Target: DUF402 domain-containing protein

Target sequence: MTAERARAARADPDRTSVQVEFRKYDGRLSARWTADRLGEDEHGVWLGTARGVAVEADAGGWTNRFAHVLLVPDGRWWTATFCAAPAPEVYCDVCTVPEWNADRTVLRTVDLDLDVVRSPGGEARLKDEDEFAEHRLTYGYPDDVVSRARRTAARLLEAARLDGHGTEPFVSAWRPWLDLVG

Starting minibinder: MSIEELFAELYRRLEEAKRRADDSGSDSGDAIGYAFYRFFELFQAYMMSSDPDNDRKIRRRLEEMLQ

In silico complex, binder last:
């Protein structure tokens, strides 16, 4: 590992708060909550969310039940959520490129329906293709958004596997970040 | 046991069953795969809700899978 790589993987000792906001393409609020900025590495920014944090949503809010980390890549059409308890799970949302406000205290993205989920047994699965097909029509997704969402889902499906062909950060890079959530 | 403890115990048993099936070359891999899939569906339903009726349903199904 080079010195630049080592310095890039730094925990944020101040743990600044970040408001995270996921919306649907029509503006409906899917989820909004406050996370802690844990730090950043070569994969992106890592946000931690403790058990008990309230999540607001137009369909009805909930309380976060498991500590998790959210990976926010730079310039990518996805985010990934990782938890270890009660069992390891990876949940990737295909979304518009996440956007930070100027002081990086608010993160916003638009959920594009497609999800890639890795079950505790190591299998990765694509979810909600029927919902995506419906929303493509009802929300009027532009063709370039459709193409990007599908390509992103396909790449995530391959990358998230644990059958010996998975890649970081999906294999193990998330675990040290999750250990910081408390 | 709490719901979370039931999830953890079921996960532990499913991992052990998978390890044994892998070691023996057993045909039971499909059944174990379905059990992991069902585990995942319950886990997702639990994570995305605070509804006590939903929690009661999930507990019952976890208990059934453990028996």
């Amino acid at each position: 590992m080079t010195a630049e790589r080592a310095r890039a993987a730094r925990a944020d000792p101040d743990r600044t708060s970040v408001q995270v906001e996921f919306r649907k393409y029509d503006g409906r609020l899917s989820a909004r909550w406050t996370a802690d900025r844990l730090g950043e590495d070569e994969h992106g920014v890592w946000l931690g969310t403790a058990r008990g944090v309230a999540v607001e949503a137009d369909a009805g809010g909930w309380t976060n039940r498991f500590a998790h980390v959210l990976l926010v890549p730079d310039g990518r059409w996805w985010t990934a959520t990782f938890c270890a308890a009660p069992a390891p799970e990876v949940y990737c949302d295909v979304c518009t490129v996440p956007e930070w406000n100027a002081d990086r205290t608010v993160l916003r993205t638009v959920d594009l329906d497609l999800d890639v989920v890795r079950s505790p047994g190591g299998e990765a699965r694509l979810k909600d293709e029927d919902e995506f097909a419906e929303h493509r029509l009802t929300y009027g997704y532009p063709d370039d958004v459709v193409s990007r969402a599908r390509r992103t889902a396909a790449r995530l499906l391959e990358a998230a596997r644990l059958d010996g062909h998975g890649t970081e950060p999906f294999v193990s890079a998330w675990r040290p970040w999750l250990d910081l959530v408390g | 046991m709490s719901i979370e403890e039931l999830f953890a115990e079921l996960y532990r048993r499913l991992e052990e069953a998978k390890r044994r099936a892998d070691d023996s070359g057993s045909d039971s891999g499909d059944a174990i795969g379905y059990a992991f899939y069902r585990f995942f569906e319950l886990f997702q339903a639990y994570m995305m809700s605070s509804d006590p009726d939903n929690d009661r349903k999930i507990r019952r199904r976890l208990e059934e899978m453990l028996q």

All structures and binding effects here are computed, not measured.

## Variant 1

The binder's Ala8 only grazes the target's Pro86. Does swapping Ala8 to Met give a tighter predicted hold than the parent, the best design so far?

Result: Seemingly not; the grip stays similar. Met8 rests against Pro86, but the binder's Tyr11 and Phe36 lose contacts, perhaps cancelling the gain. The starting design remains the parent.

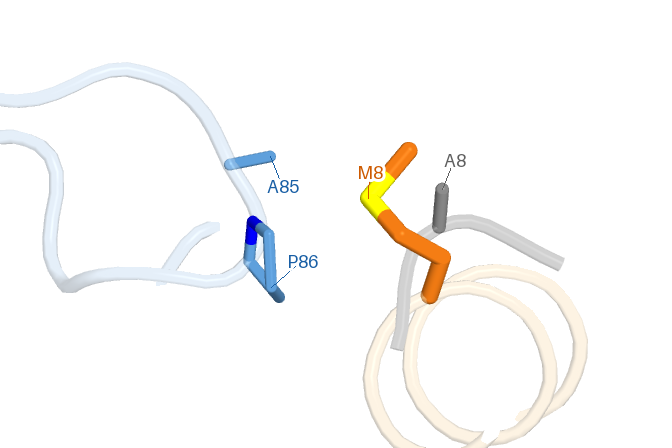
Ala8 to Met beside the target's Ala85 and Pro86, with the old side chain gray, the new one orange and target residues blue. These views use one predicted model apiece and draw its polar contacts as dashes; the text counts only contacts that most of the models share.

## Variant 2

The binder's Lys18 brushes the target's Gly121. Is Lys18 to Asn predicted to bind better or worse?

Result: Neither; it is about the same, so the parent stays. The binder shifts, and Asn18 just reaches the target's Glu123 and Arg125. This position seems to contribute little here.

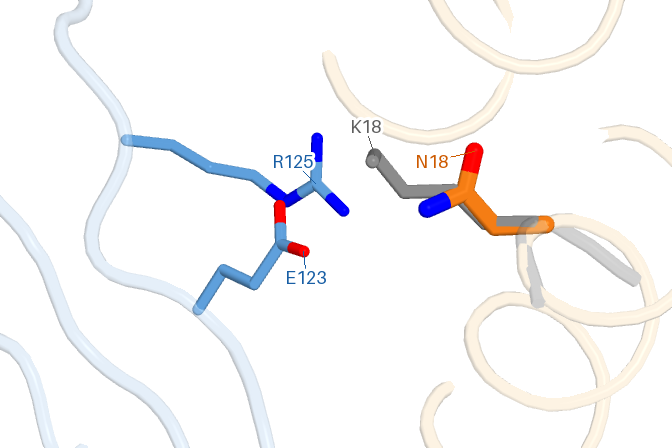
Lys18 to Asn near the target's Glu123 and Arg125, with the old binder overlaid on the new pose.

## Variant 3

The binder's Glu4 forms a salt bridge with the target's Arg51 and touches Phe66. Its Phe40 meets the target's Glu89 and Val117, and its Met48 meets Trp62. True or false: Glu4 to Leu, Phe40 to Met and Met48 to Leu together boost predicted affinity.

Result: False; predicted affinity falls, and the swaps are dropped. No reliable binding arrangement emerges. Leucine cannot keep the salt bridge, one possible cause.

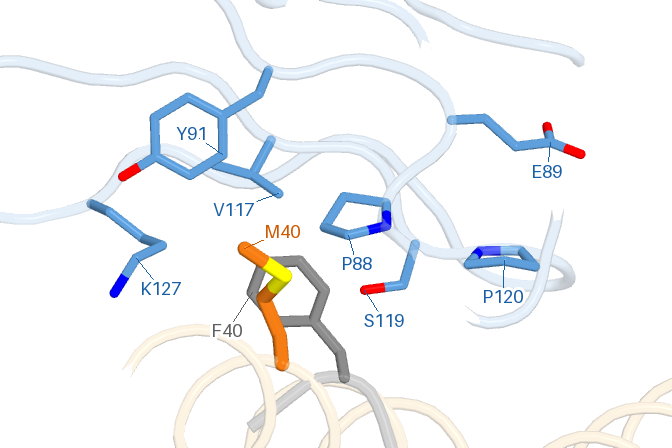
Phe40 to Met near the target's Glu89, Tyr91 and Val117.

## Variant 4

The binder's Gln44 lies against the target's Tyr91 and its Met47 against Phe66, while its Ser49 backbone hydrogen-bonds to Arg65. Verdict on Gln44 to Ser, Met47 to Ile and Ser49 to Lys?

Result: Predicted to be detrimental, and not kept. The binder's placement is uncertain, so contacts cannot explain the drop.

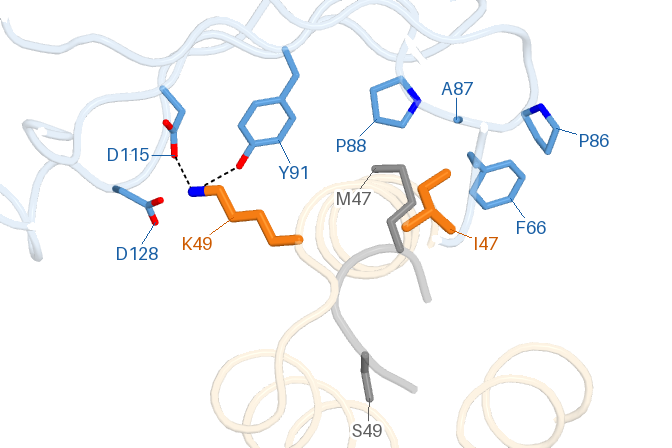
Met47 to Ile and Ser49 to Lys, with the target's Phe66 and Tyr91.

## Variant 5

The binder's Ala8 grazes the target's Pro86, and its Phe43 nestles among Phe66, Cys83, Pro86 and Glu89. Its Tyr46 lies against the target's Arg65 and Phe66, hydrogen-bonding to the arginine. Where do Ala8 to Asn, Phe43 to Trp and Tyr46 to Arg leave predicted binding?

Result: Far behind the parent, which stays. No dependable pose is found. Crowding at 43 and charge repulsion at 46 are both plausible.

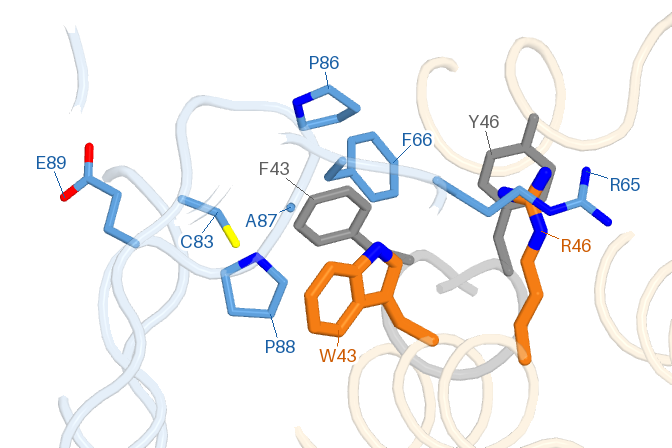
Phe43 to Trp and Tyr46 to Arg near the target's Arg65, Phe66 and Pro86.

## Variant 6

The binder's Glu4 pairs with the target's Arg51 and touches Phe66. Would Glu4 to Trp alone improve our hit?

Result: No, it is a predicted setback and is discarded. The pose becomes uncertain. As with leucine, the negative charge is gone, suggesting that pairing with Arg51 matters more than added hydrophobic surface.

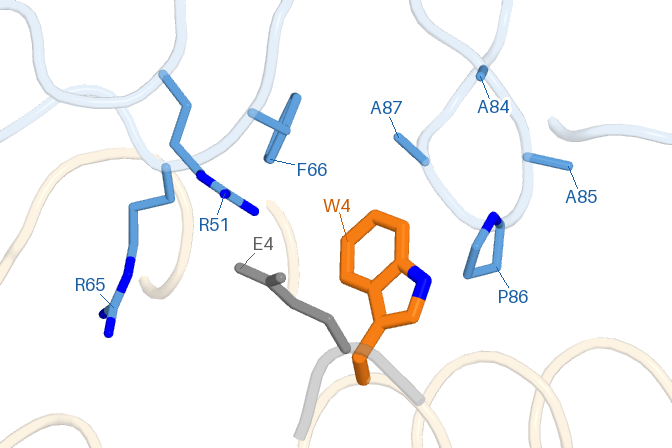
Glu4 to Trp near the target's Arg51 and Phe66.

## Variant 7

The binder's Tyr11 touches the target's Ala87, Pro88 and Pro120, while its Tyr46 and Asp55 hold the target's Arg65 by a hydrogen bond and a salt bridge. Do Tyr11 to Leu, Tyr46 to Glu and Asp55 to Lys tighten the hold?

Result: Seemingly not; the predicted grip loosens greatly, and the parent stays. No trustworthy pose emerges. Two aromatic rings disappear and Lys55 could repel Arg65, but these effects cannot be separated.

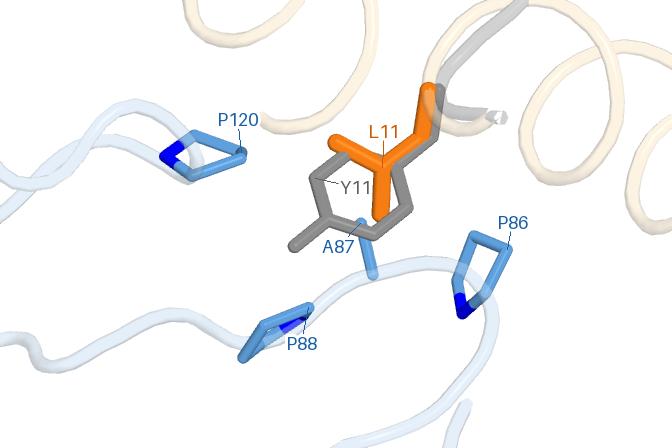
Tyr11 to Leu by the target's Ala87, Pro88 and Pro120, overlaid on the parent's pose.

## Variant 8

The binder's Glu4 meets the target's Arg51 and Phe66, its Tyr11 meets Ala87, Pro88 and Pro120, and its Gln44 meets Tyr91. Is combining Glu4 to Asn, Tyr11 to His and Gln44 to Arg better or worse?

Result: Worse; predicted binding drops, and none is kept. The placement is unreliable. Losing Glu4's charge may again contribute.

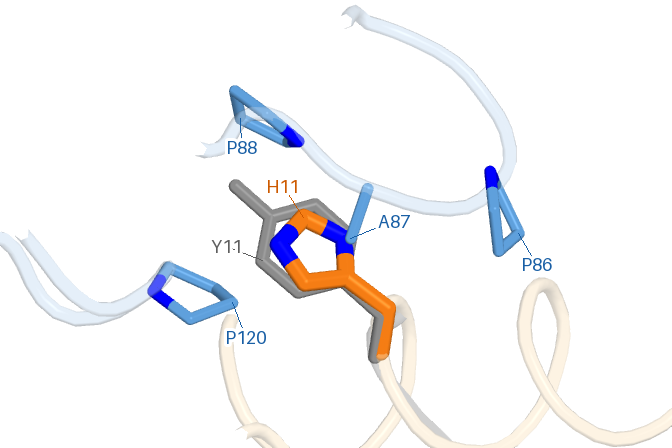
Tyr11 to His by the target's Ala87, Pro88 and Pro120, overlaid on the parent's pose.

## Variant 9

The binder's Gln44 rests against the target's Tyr91. True or false: Gln44 to Lys raises predicted affinity.

Result: False; it stays level in the prediction, and the parent is retained. The binder shifts, leaving Lys44 skimming the target's Asp128. The binder's Glu41 gains a salt bridge to the target's Lys127, perhaps offsetting contacts lost by binder residues Tyr11 and Phe36.

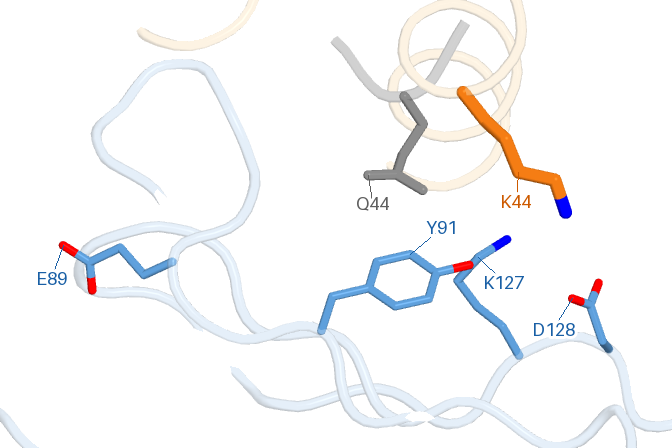
Gln44 to Lys near the target's Tyr91, Lys127 and Asp128.

## Variant 10

The binder's Tyr46 hydrogen-bonds to the target's Arg65 and lies against both it and Phe66. Verdict on Tyr46 to Arg alone?

Result: Detrimental in the prediction, and dropped. No clear pose remains. Arginine may repel Arg65, but glutamate here also belonged to a losing variant, so the tyrosine ring itself probably matters.

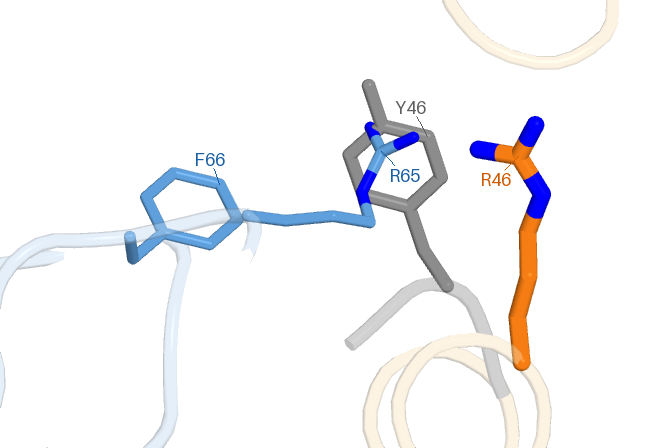
Tyr46 to Arg beside the target's Arg65 and Phe66.

## Variant 11

The binder's Phe43 sits among the target's Phe66, Cys83, Pro86 and Glu89. Where does Phe43 to Tyr stand in predicted binding?

Result: Behind the parent, which stays. One added hydroxyl leaves the pose in doubt. This largely nonpolar pocket may lack room for anything bigger than phenylalanine, consistent with the earlier tryptophan variant.

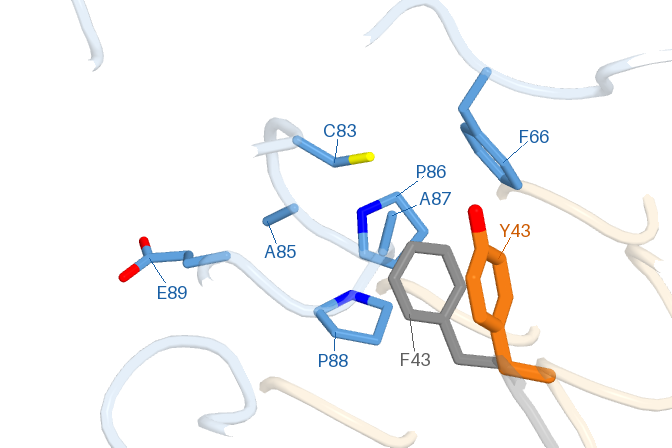
Phe43 to Tyr among the target's Phe66, Cys83, Pro86 and Glu89.

## Variant 12

The binder's Glu15 has no consistent partner, while its Met47 touches the target's Phe66 and its Met48 touches Trp62. Would Glu15 to Ala, Met47 to Gln and Met48 to Asn improve our hit?

Result: Yes, a large predicted improvement, and this becomes the parent. Gln47 hydrogen-bonds to the target's Asn64 side chain and Arg65 backbone, and through its own backbone to Trp62. Asn48 still touches Trp62, Ala15 brushes the target's Pro120, and the binder's Lys18 gains a salt bridge to Glu123. Glutamine's amide can make bonds that methionine cannot, a plausible explanation, though no swap is isolated.

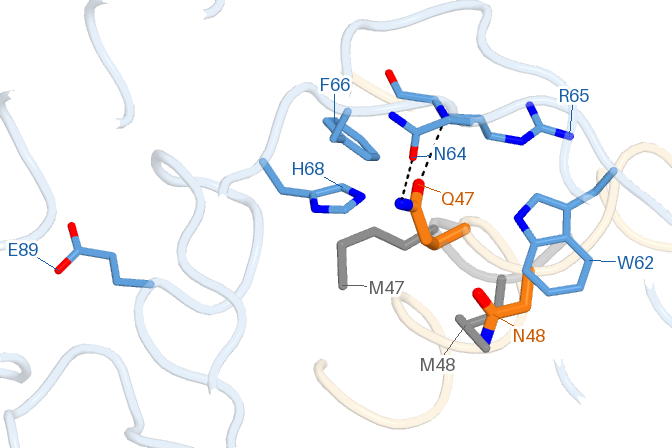
Met47 to Gln and Met48 to Asn by the target's Trp62, Asn64 and Arg65.

## Variant 13

The binder's Ala15 and Phe39 lightly touch the target's Pro120 and Pro86, respectively, and its Asn48 meets Trp62. Do Ala15 to Lys, Phe39 to Asn and Asn48 to Phe hold the target more tightly?

Result: Seemingly not; the predicted grip loosens, and the parent stays. Lys15 reaches the target's Gly121 and Phe48 keeps Trp62, but Asn39 finds no lasting partner. The binder's Lys18 loses its salt bridge, which may contribute.

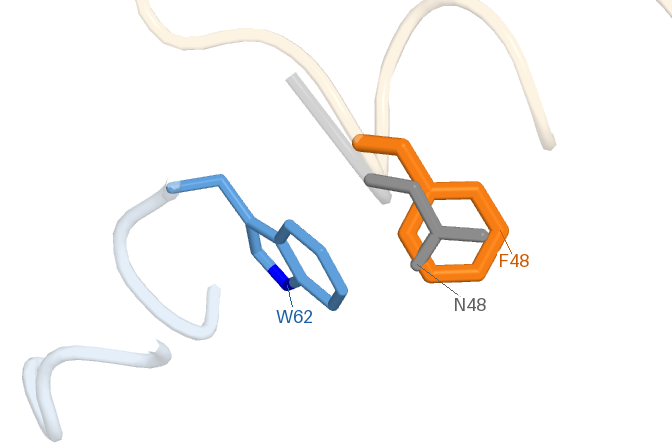
Asn48 to Phe beside the target's Trp62.

## Variant 14

The binder's Gly33, in its second helix, only skims the target's Arg125. Is Gly33 to Trp better or worse?

Result: Better; predicted binding improves, making this the new parent. Trp33 lies against the target's Val117, Ser119 and Arg125, and the binder's Asp30 gains a salt bridge to Arg125. The binder's Leu14 and Ala15 settle against the target's Pro120. The broad ring probably covers surface that glycine left bare, and tryptophan also suits a helix better.

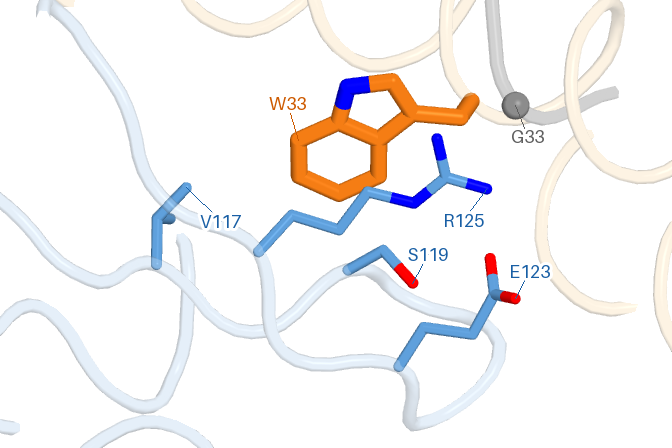
Gly33 to Trp by the target's Val117, Ser119 and Arg125.

## Variant 15

The binder's Ala15 touches the target's Pro120, its Lys18 touches Gly121 and Glu123, and its Phe40 touches Pro88, Tyr91, Val117 and Lys127. True or false: Ala15 to Arg, Lys18 to Trp and Phe40 to Met boost predicted affinity.

Result: False; predicted affinity stays level, and the parent stands. Arg15 and Met40 keep the same partners. Trp18 spreads onto the target's Ser119 and Pro120 and hydrogen-bonds to Glu123, while the binder's Leu14 and Tyr37 lose contacts. Gains and losses may balance.

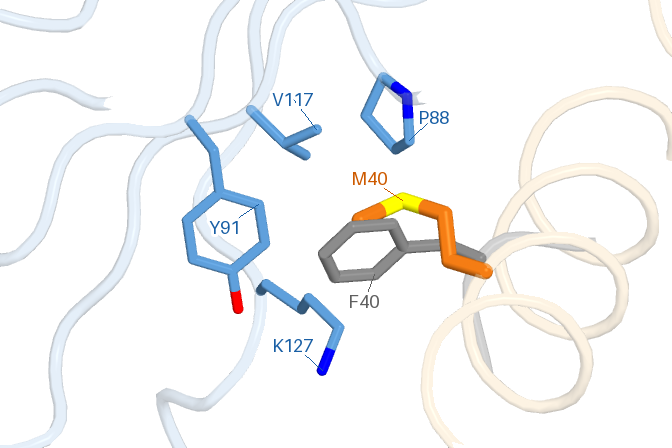
Phe40 to Met among the target's Pro88, Tyr91, Val117 and Lys127.

## Variant 16

The binder's Lys18 meets the target's Gly121 and Glu123, its Tyr37 meets Lys127, and its Ser50 hydrogen-bonds to the Thr63 backbone. Verdict on Lys18 to Arg, Tyr37 to Phe and Ser50 to Asn?

Result: Predicted to be detrimental, and not kept. Yet Arg18 forms a salt bridge with Glu123, Phe37 keeps Lys127, and Asn50 adds a hydrogen bond to Thr63. The binder's Leu14 leaves the target's Pro120, but that also happened in the level variant 15, so the contacts do not explain the drop.

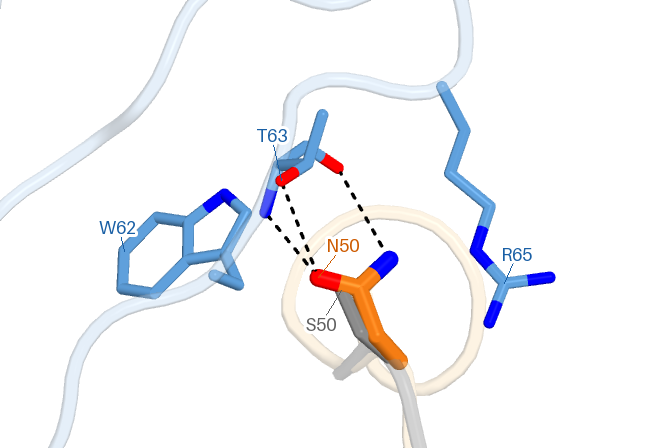
Ser50 to Asn near the target's Trp62, Thr63 and Arg65.

## Variant 17

The binder's Asp30 pairs with the target's Arg125, its Phe39 grazes Pro86, and its Ser50 bonds to the Thr63 backbone. Where do Asp30 to Gln, Phe39 to Ile and Ser50 to Phe leave predicted binding?

Result: Far behind the parent, which stays. Gln30 and Ile39 make no lasting contact, and Phe50 merely brushes the target's Arg65. Losing both a salt bridge and a hydrogen bond probably contributes.

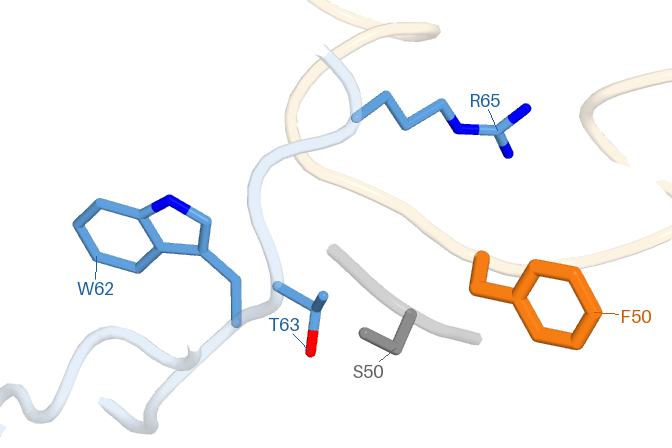
Ser50 to Phe near the target's Trp62, Thr63 and Arg65.

## Variant 18

The binder's Ala8 touches the target's Pro86, its Tyr11 spans Ala85, Pro86 and Pro120, and its Ala15 touches Pro120. Would Ala8 to Phe, Tyr11 to Glu and Ala15 to Met improve our hit?

Result: No, a large predicted setback, and the swaps are dropped. Phe8 hardly reaches Pro86, Glu11 and Met15 touch only Pro120, and the binder's Asp30 loses its salt bridge. A charged glutamate may be a poor substitute for a ring between two proline-bearing loops.

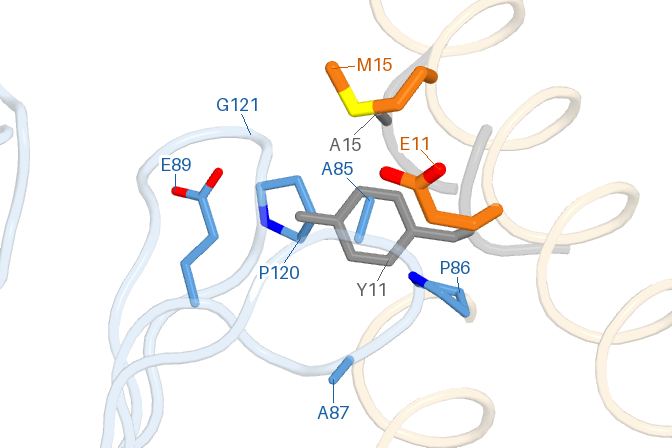
Tyr11 to Glu and Ala15 to Met near the target's Ala85, Pro86 and Pro120.

## What this target wants

The best design is variant 14, predicted to bind far better than the start. It carries Glu15 to Ala, Gly33 to Trp, Met47 to Gln and Met48 to Asn.

Final sequence: MSIEELFAELYRRLAEAKRRADDSGSDSGDAIWYAFYRFFELFQAYQNSSDPDNDRKIRRRLEEMLQ

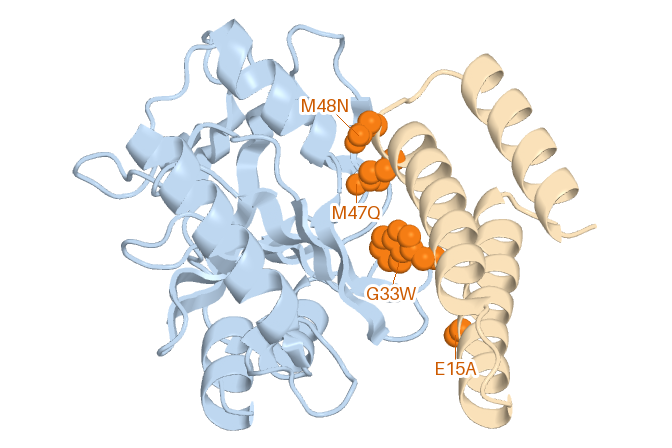
The final complex, with the target pale blue, the binder pale orange and changed side chains as orange spheres.

The predictions favor aromatic side chains along the binder's second helix: Trp33 over the target's Val117, Ser119 and Arg125, Phe43 against Phe66, Ala87 and Pro88, and Tyr46 against Arg65 and Phe66. Single swaps support all three. The binder's Tyr11 also looks worth keeping, though it was only changed in combinations, and position 40 appears to accept phenylalanine or methionine.

Around these, the predictions favor polar partners. The binder's Gln47, introduced with Ala15 and Asn48, hydrogen-bonds along the target's Trp62 to Arg65 stretch, as does its Ser50. Acidic binder residues Glu4, Asp30 and Asp55 pair with the target's Arg51, Arg125 and Arg65, respectively, with the firmest evidence for Glu4.

Binder positions 8, 18 and 44 each tolerate a swap without predicted gain. The predictions argue against removing those acidic charges, enlarging Phe43, replacing Tyr46, or assuming that more contacts mean tighter binding.